The surface this binder covers combines loops, a helical stretch and a short piece of strand, with hydrophobic side chains lying beside exposed backbone and charged groups. It belongs to a viral C2H2-type domain-containing protein, and an 82-residue minibinder meets it mainly with its first two helices.

Target sequence: MLLRAILGRLSMATATESDDETPVYECLVCQKEYYQHELEDHASHCFGYHPDMGEDVLMLKFEQI

Starting binder sequence: SEERKKQLLRAMIRDAERMVKKQEENDVDEGVITFIAETAYLINLLLAKKRGEEIAEILMENKKFTKKELMEILEIMKKLVN

Predicted starting complex, target first:
Amino acid sequence: MLLRAILGRLSMATATESDDETPVYECLVCQKEYYQHELEDHASHCFGYHPDMGEDVLMLKFEQI
Amino acid sequence: SEERKKQLLRAMIRDAERMVKKQEENDVDEGVITFIAETAYLINLLLAKKRGEEIAEILMENKKFTKKELMEILEIMKKLVN
């Protein structure tokens, strides 16, 4: 009862304001969301990766929301 | 978006062509064949083109293809993506 109320408030506070100006991207392959600084780490661990892929191709996996 | 999915797939196919052409040997590296198979699978997953999954299964079943064979497969994949 009390724990659920605390988690609800914490979730609401973390979701407020932080993303309004910061771009968010969806990975088209796995449909998860990432900030720009997270994209390279995810791209190398996501399906359809090869080390010889161009960086421009890796970034095409992501579409800004 | 549908257009972004096509952009991704066209770019992956272009990179796959570069990787195949870069092979000095007639038999293409297994990692490159795997990448092509994964790209073909994504054609089905992202664009609902069943033929993409069929191509992926063929490539994974036998990972021994020549450059010429893979270039022909990549041309078929391009047509699926439009």
């Amino acid at each position: 009862m009390l724990l659920r109320a605390i988690l609800g408030r914490l979730s609401m506070a973390t979701a407020t304001e932080s993303d309004d100006e910061t771009p968010v991207y969806e990975c088209l392959v796995c449909q998860k969301e990432y900030y720009q600084h997270e994209l390279e780490d995810h791209a190398s661990h996501c399906f359809g990766y090869h080390p010889d892929m161009g960086e421009d191709v890796l970034m095409l996996k992501f579409e800004q929301i | 978006s549908e257009e972004r999915k096509k952009q991704l797939l066209r770019a992956m196919i272009r990179d796959a062509e570069r990787m195949v052409k870069k092979q000095e040997e007639n038999d293409v590296d297994e990692g490159v064949i795997t990448f092509i198979a994964e790209t073909a699978y994504l054609i089905n997953l992202l664009l609902a083109k069943k033929r993409g999954e069929e191509i992926a299964e063929i490539l994974m079943e036998n990972k021994k293809f020549t450059k010429k064979e893979l270039m022909e497969i990549l041309e078929i994949m391009k047509k699926l993506v439009n």

All structures and outcomes here are computed, and none has been confirmed by experiment. Each variant applies edits to the template, meaning the best binder design so far.

## Variant 1

Do Arg4Lys and Val32Thr improve complementarity with the target? No, predicted binding is about the same, and the template stays.

In binder helix 1, Arg4 lies against target Leu28, Leu60 and Glu63 and hydrogen-bonds to the backbone of Leu60 and Phe62. Lysine keeps only the Leu28 contact, and binder Ser1 loses a hydrogen bond to target Glu63. In helix 2, Thr32 grazes target His50 as valine does. The contacts do not explain why the losses cost so little.

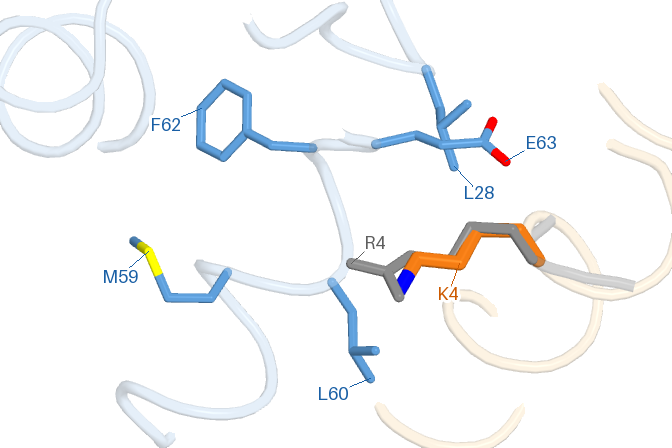
Arg4Lys, with the old side chain gray, the new one orange and target residues including Leu28, Leu60 and Glu63 blue. These views use one predicted model apiece and draw its polar contacts as dashes; the text follows the consensus of the predictions, so the two can differ.

## Variant 2

Is the variant with Arg4Leu, Met19Phe, Lys22Pro and Leu46Ala worse at binding than the template? Yes, it is predicted to be far worse.

No reliable bound arrangement emerges. Leucine cannot supply Arg4's side-chain hydrogen bonds, phenylalanine may fit poorly where Met19 meets target His50, Asp52 and Met53, and proline may distort helix 1. Binder Leu46 only brushes target Leu28 to begin with. No single cause can be separated out.

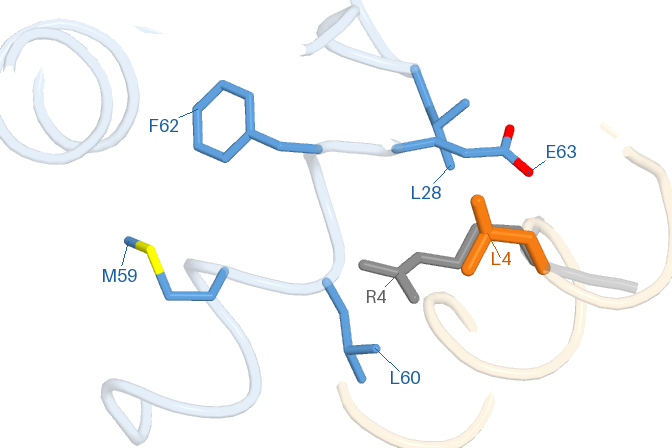
Arg4Leu overlaid on the template's pose, near target Leu28, Leu60 and Phe62.

## Variant 3

Imagine a binder that differs from the template only by Arg4Trp, Ala11Leu, Phe35Asp and Leu42Ile. How would its affinity compare? Predicted affinity is far lower.

Its placement on the target is uncertain. In the template, Phe35 covers target Gly48, Tyr49, His50 and Met53, a patch that a small, charged aspartate probably suits poorly. The other edits add bulk or branching beside target Leu60, Val57 and Val29, and may also contribute.

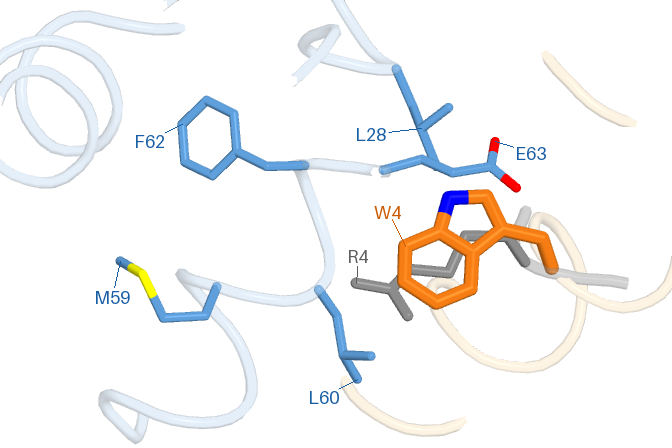
Arg4Trp overlaid on the template's pose, near target Leu28, Leu60 and Glu63.

## Variant 4

Are Arg4Lys, Leu8Thr and Leu45Ile likely to strengthen binding? No, they are expected to weaken it greatly.

The variant finds no dependable position. Lys4 is tolerated in variant 1, and Leu45 scarcely reaches target Val29, so suspicion falls on Leu8Thr. Leu8 rests against target Leu60 and Lys61, which a shorter, polar threonine may fail to cover.

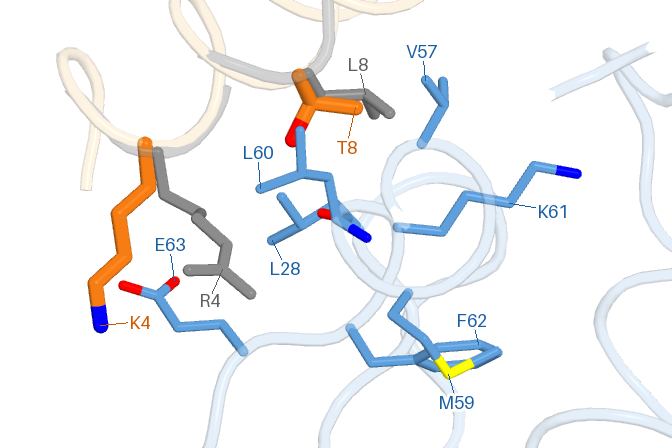
Arg4Lys and Leu8Thr overlaid on the template's pose, near target Leu28, Leu60 and Lys61.

## Variant 5

Is the variant with Arg14Asn, Val32Ile and Glu38Asp expected to keep, gain or lose binding? It is predicted to gain binding, and it becomes the template.

Asn14 gives up arginine's salt bridge to target Asp56, and Ile32 still only skims target His50. Asp38 stays against target Phe47 and Gly48 but lacks glutamate's hydrogen bond to the Gly48 backbone. Binder Gln7 now meets target Leu60, while binder Arg4 loses its bond to that residue's backbone. These changes, mostly losses, do not explain the gain.

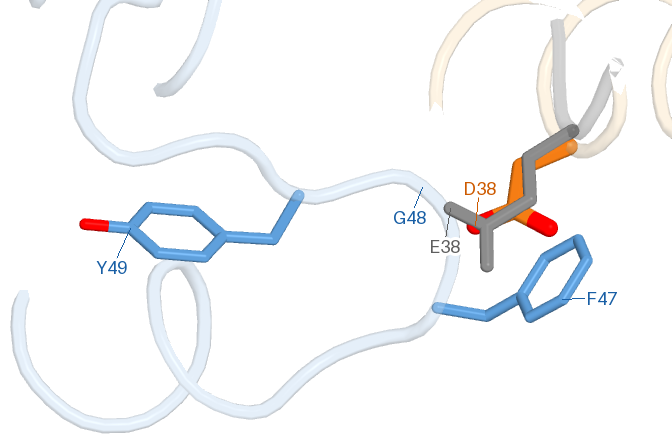
Glu38Asp beside target Phe47, Gly48 and Tyr49.

## Variant 6

How does the variant with Leu8Ser, Asp38Leu and Leu45Met compare with the template in affinity? It is predicted to fall far short.

No convincing complex forms. Serine removes most of the hydrocarbon that Leu8 offers target Leu60 and Lys61, echoing the earlier threonine. Replacing Asp38 beside target Phe47 and Gly48 could matter too, as could the peripheral edit at 45.

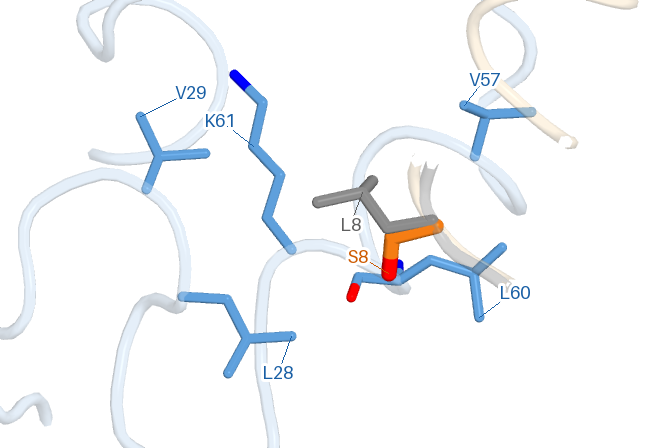
Leu8Ser overlaid on the template's pose, near target Leu60 and Lys61.

## Variant 7

Do Met12Ile, Phe35Tyr, Asp38Ser and Leu42Glu improve the fit at the interface? No, modelled binding worsens sharply.

Binder residue 12 shifts from target Gly48 to Val57 and Lys61, while Tyr35 keeps phenylalanine's partners. Ser38 and Glu42 both lose target Phe47, although Glu42 gains a hydrogen bond to the Gly48 backbone. Binder Ser1 also releases target Glu63. Uncovering Phe47 and putting a charge against target Val29 plausibly outweigh the new contacts.

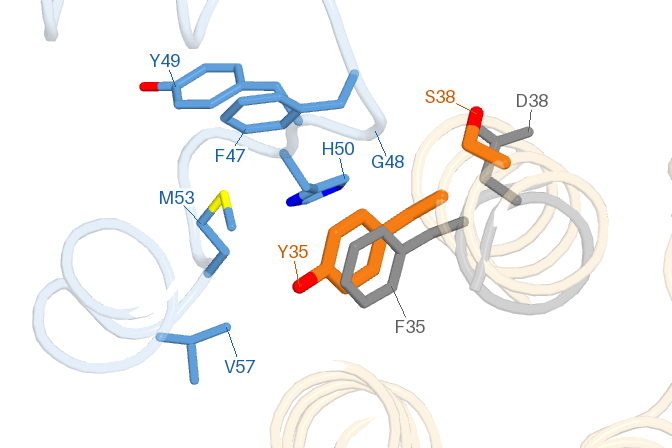
Phe35Tyr and Asp38Ser beside target Phe47, Gly48, His50 and Met53.

## Variant 8

Does the variant with Gly31Thr and Tyr41Phe bind less well than the template? Yes, its computed binding is far worse.

The template's Gly31 hardly meets target His50, and its Tyr41 leans on target Phe47. Phenylalanine keeps the ring but drops the hydroxyl, while threonine adds a side chain. The variant cannot be placed with confidence, so contacts cannot show which change matters.

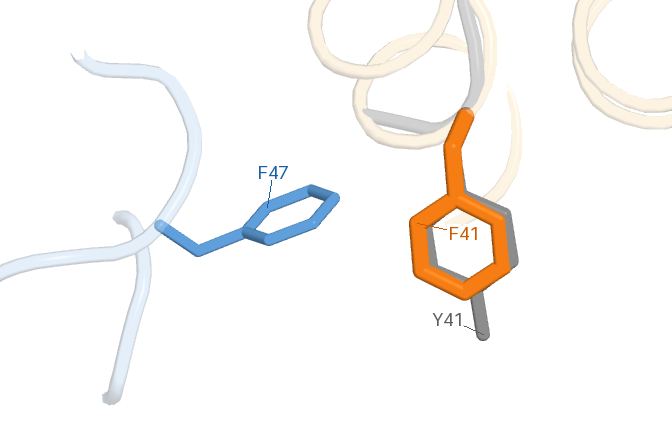
Tyr41Phe overlaid on the template's pose, near target Phe47.

## Variant 9

Suppose the template receives only Arg18Gln, Phe35Tyr and Leu45Pro. What happens to affinity? It is predicted to drop steeply.

The binding geometry is unresolved. Proline lacks the backbone hydrogen that a helix needs, so it may disrupt helix 2 near target Val29. The edits also put at risk Arg18's hydrogen bond to the backbone of target Asp52 and Phe35's fit against the same loop.

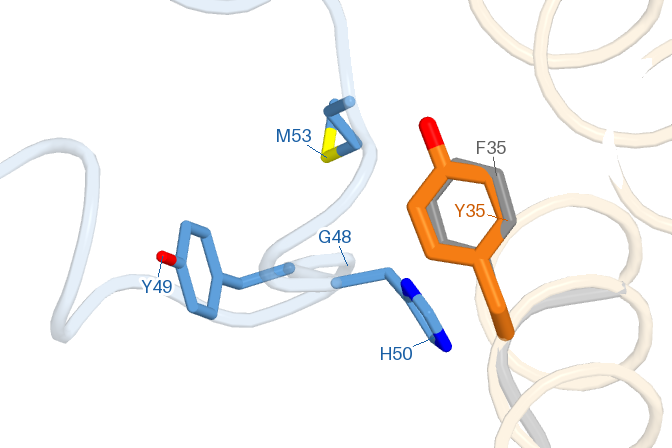
Phe35Tyr overlaid on the template's pose, near target Gly48, Tyr49, His50 and Met53.

## Variant 10

Are Leu8Tyr and Gly31Thr likely to strengthen binding? Yes, the prediction improves, and both edits enter the template.

Tyr8 keeps leucine's contacts with target Leu60 and Lys61 and also reaches Leu28. Thr31 hydrogen-bonds to target His50, which glycine only approaches. Binder Lys5 replaces Arg4 against Leu28, Arg4 regains its bond to the Leu60 backbone, and binder Phe35 loses target Tyr49.

A broader ring and a new polar bond could both help. Thr31's presence here also points to Tyr41Phe as the likelier problem in variant 8.

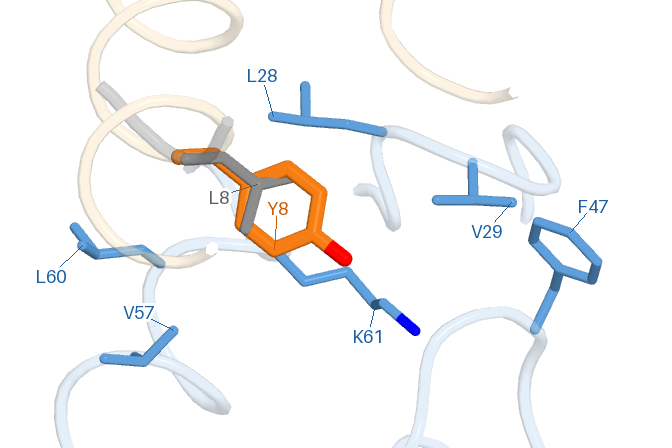
Leu8Tyr beside target Leu28, Leu60 and Lys61.

## Variant 11

Should the variant with Arg4His and Ile76Glu keep, gain or lose binding? It is expected to lose a great deal.

No trustworthy arrangement on the target appears. Histidine replaces the arginine that bonds to the backbone of target Leu60 and Phe62. Ile76, in binder helix 4, has no lasting target contact, but a charge there might destabilize the binder's own fold.

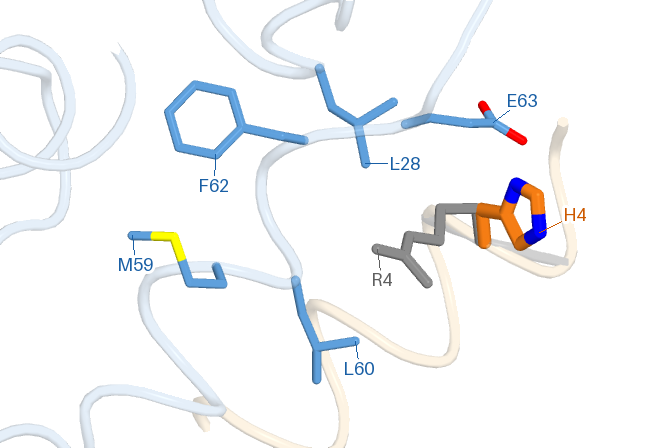
Arg4His overlaid on the template's pose, near target Leu60, Phe62 and Glu63.

## Variant 12

How does affinity with Arg4His, Asn44Tyr, Leu45Lys and Lys50Glu compare with the template's? The variant is predicted to outperform the template, and all four edits carry forward.

His4 preserves arginine's contacts, including the bonds to the backbone of target Leu60 and Phe62, and adds Leu28. Binder Tyr44, Lys45 and Glu50 make no persistent target contact, though they may help indirectly. Since histidine fits here, Ile76Glu is the more probable cause of the loss in variant 11.

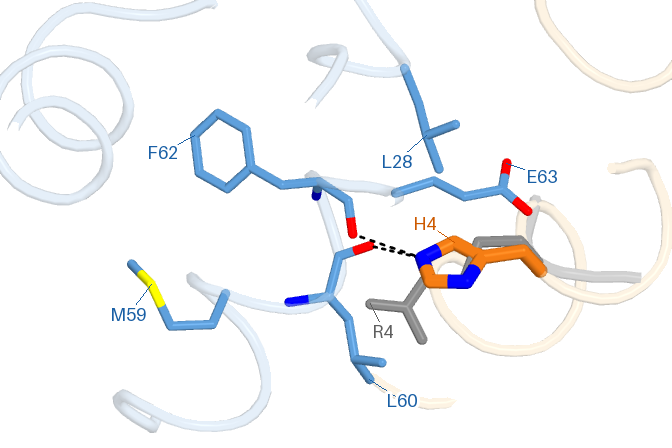
Arg4His beside target Leu28, Leu60, Phe62 and Glu63.

## Variant 13

Do Ser1Arg and Leu42Phe make the interface more complementary? No, predicted binding becomes much worse.

Arg1 trades serine's hydrogen bonds to target Glu63 for a salt bridge. Phe42 keeps target Val29 and Phe47 and adds Gly48, but binder Asp38 and Tyr41 both lose Phe47, and binder Lys5 loses target Leu28. The larger ring may crowd its neighbors away from the target.

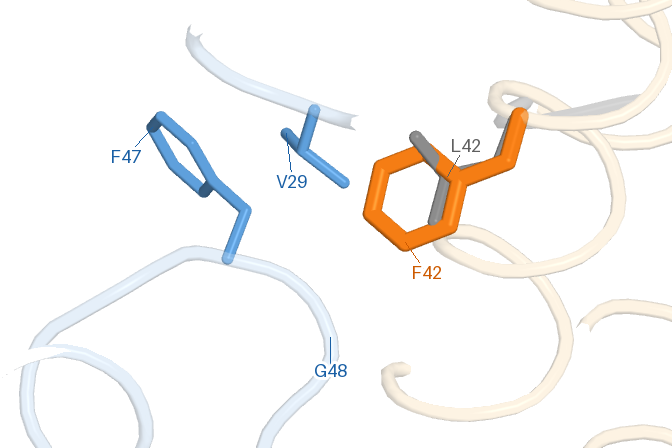
Leu42Phe beside target Val29, Phe47 and Gly48.

## Variant 14

Is the variant with His4Asn, Ala11Phe and Met12Trp a poorer binder than the template? Yes, it is modelled as far poorer.

It has no well-defined seat on the target. The template's Ala11 sits against target Val57 and its Met12 against Gly48, where large aromatic rings may lack room. The shorter Asn4 might also miss histidine's hydrogen bonds.

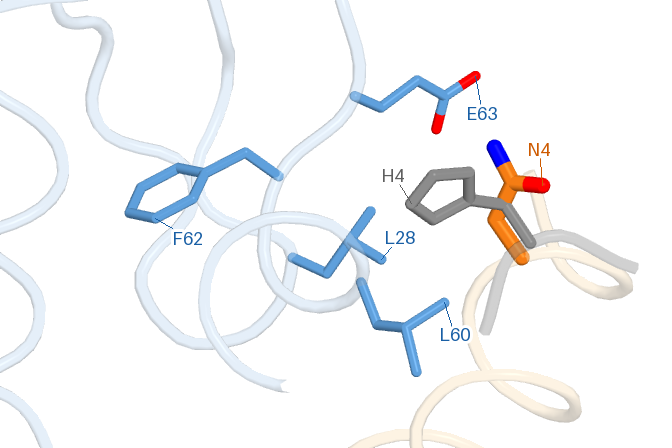
His4Asn with target Leu28, Leu60, Phe62 and Glu63.

## Variant 15

Picture the template with only Gln7His, Met12Ile and Phe35Ala. How would its affinity compare? Computed affinity is much lower.

His7 rests more fully on target Leu60, and residue 12 moves from target Gly48 to Met53. Ala35 keeps only His50 of phenylalanine's target partners, losing Gly48 and Met53. Binder Arg18 and Met19 also lose contacts with that loop, suggesting that the ring at 35 helps hold the region together.

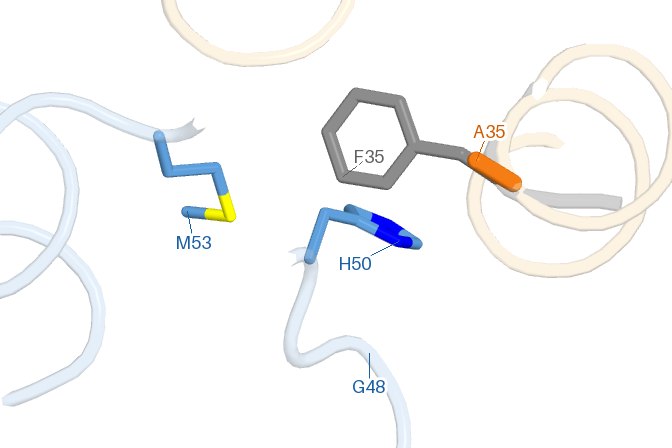
Phe35Ala beside target Gly48, His50 and Met53.

## Variant 16

Are Tyr8Met, Ala11Pro, Phe35Asp and Asp38Gln likely to tighten binding? No, they are predicted to weaken it severely.

The complex is too uncertain to assign contacts. The edits remove Tyr8's ring from target Leu28, Leu60 and Lys61 and Phe35's from Gly48, His50 and Met53. Proline may also bend helix 1, and Gln38 alters the surface facing target Phe47. Any of these could contribute.

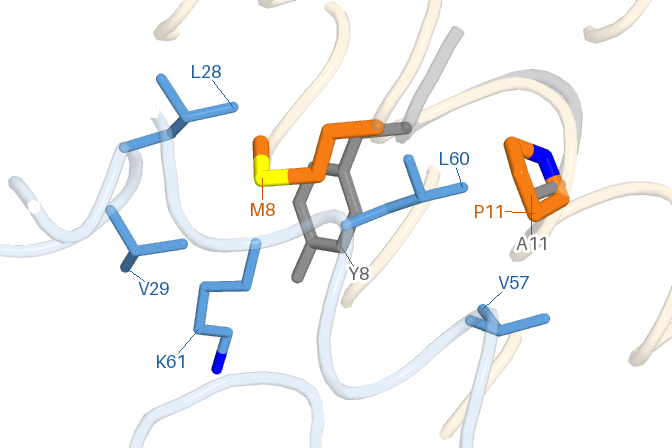
Tyr8Met and Ala11Pro overlaid on the template's pose, near target Leu28, Val57 and Leu60.

## Variant 17

Would the variant with Asp15Ile, Ile32Ser and Leu42Val be expected to keep, gain or lose binding? A large loss is predicted.

Asp15 hydrogen-bonds to the backbone of target Gly54 and touches Val57, whereas isoleucine meets only Met53. Ser32 falls away from target His50, and Val42 keeps leucine's partners. Binder His4 and Lys5 lose target Leu28. New bonds from binder Tyr8 and Asp38 to the target Gly48 backbone apparently do not compensate.

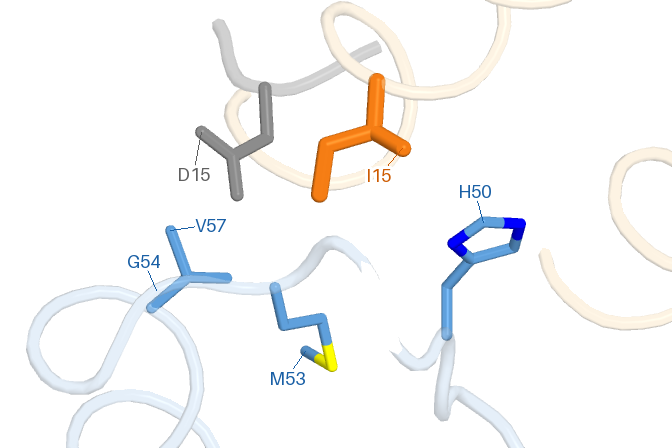
Asp15Ile beside target Met53, Gly54 and Val57.

## Variant 18

How does the variant with Ser1His, Lys5Tyr and Met12Val measure up to the template? Its predicted affinity falls far short.

Its position on the target is unsettled. The edits replace Ser1, which bonds to target Glu63, Lys5, which lies on target Leu28, and Met12, which reaches target Gly48. Short, branched valine may lack methionine's reach, but its effect is not isolated.

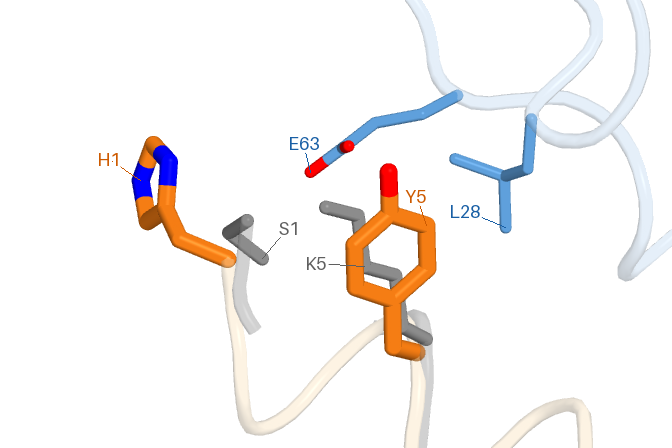
Ser1His and Lys5Tyr overlaid on the template's pose, near target Leu28 and Glu63.

## What the target wants

The best design is variant 12, which has a confidently modelled interface and is predicted to bind far better than the start. It carries Arg4His, Leu8Tyr, Arg14Asn, Gly31Thr, Val32Ile, Glu38Asp, Asn44Tyr, Leu45Lys and Lys50Glu.

Final binder sequence: SEEHKKQYLRAMINDAERMVKKQEENDVDETIITFIADTAYLIYKLLAKERGEEIAEILMENKKFTKKELMEILEIMKKLVN

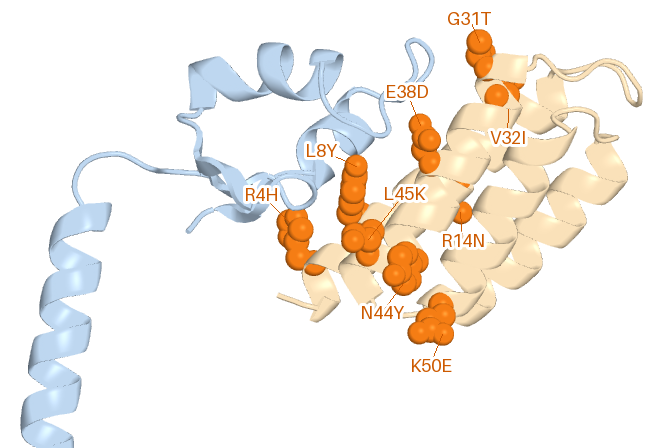
The final complex, with the target pale blue, the binder pale orange and side chains that differ from the start as orange spheres.

Along binder helix 1, the predictions favor a hydrogen-bond donor such as histidine at 4 for the backbone of target Leu60 and Phe62, and a large side chain such as tyrosine at 8 across target Leu28, Leu60 and Lys61. They favor keeping small Ala11, flexible Met12 and Met19, and polar Ser1, Asp15 and Arg18, which bond to target Glu63, Gly54 and Asp52 respectively.

Along helix 2, they favor Thr31 as a hydrogen-bond partner for target His50, the Phe35 ring over target Gly48, His50 and Met53, and short Asp38, aromatic Tyr41 and aliphatic Leu42 around target Phe47.

They disfavor variants with small polar residues at binder position 8, bulk at 11, branching at 12, no ring at 35, a charge or ring at 42, or proline within the contacting helices. Because every variant combines edits, each of these preferences remains an inference.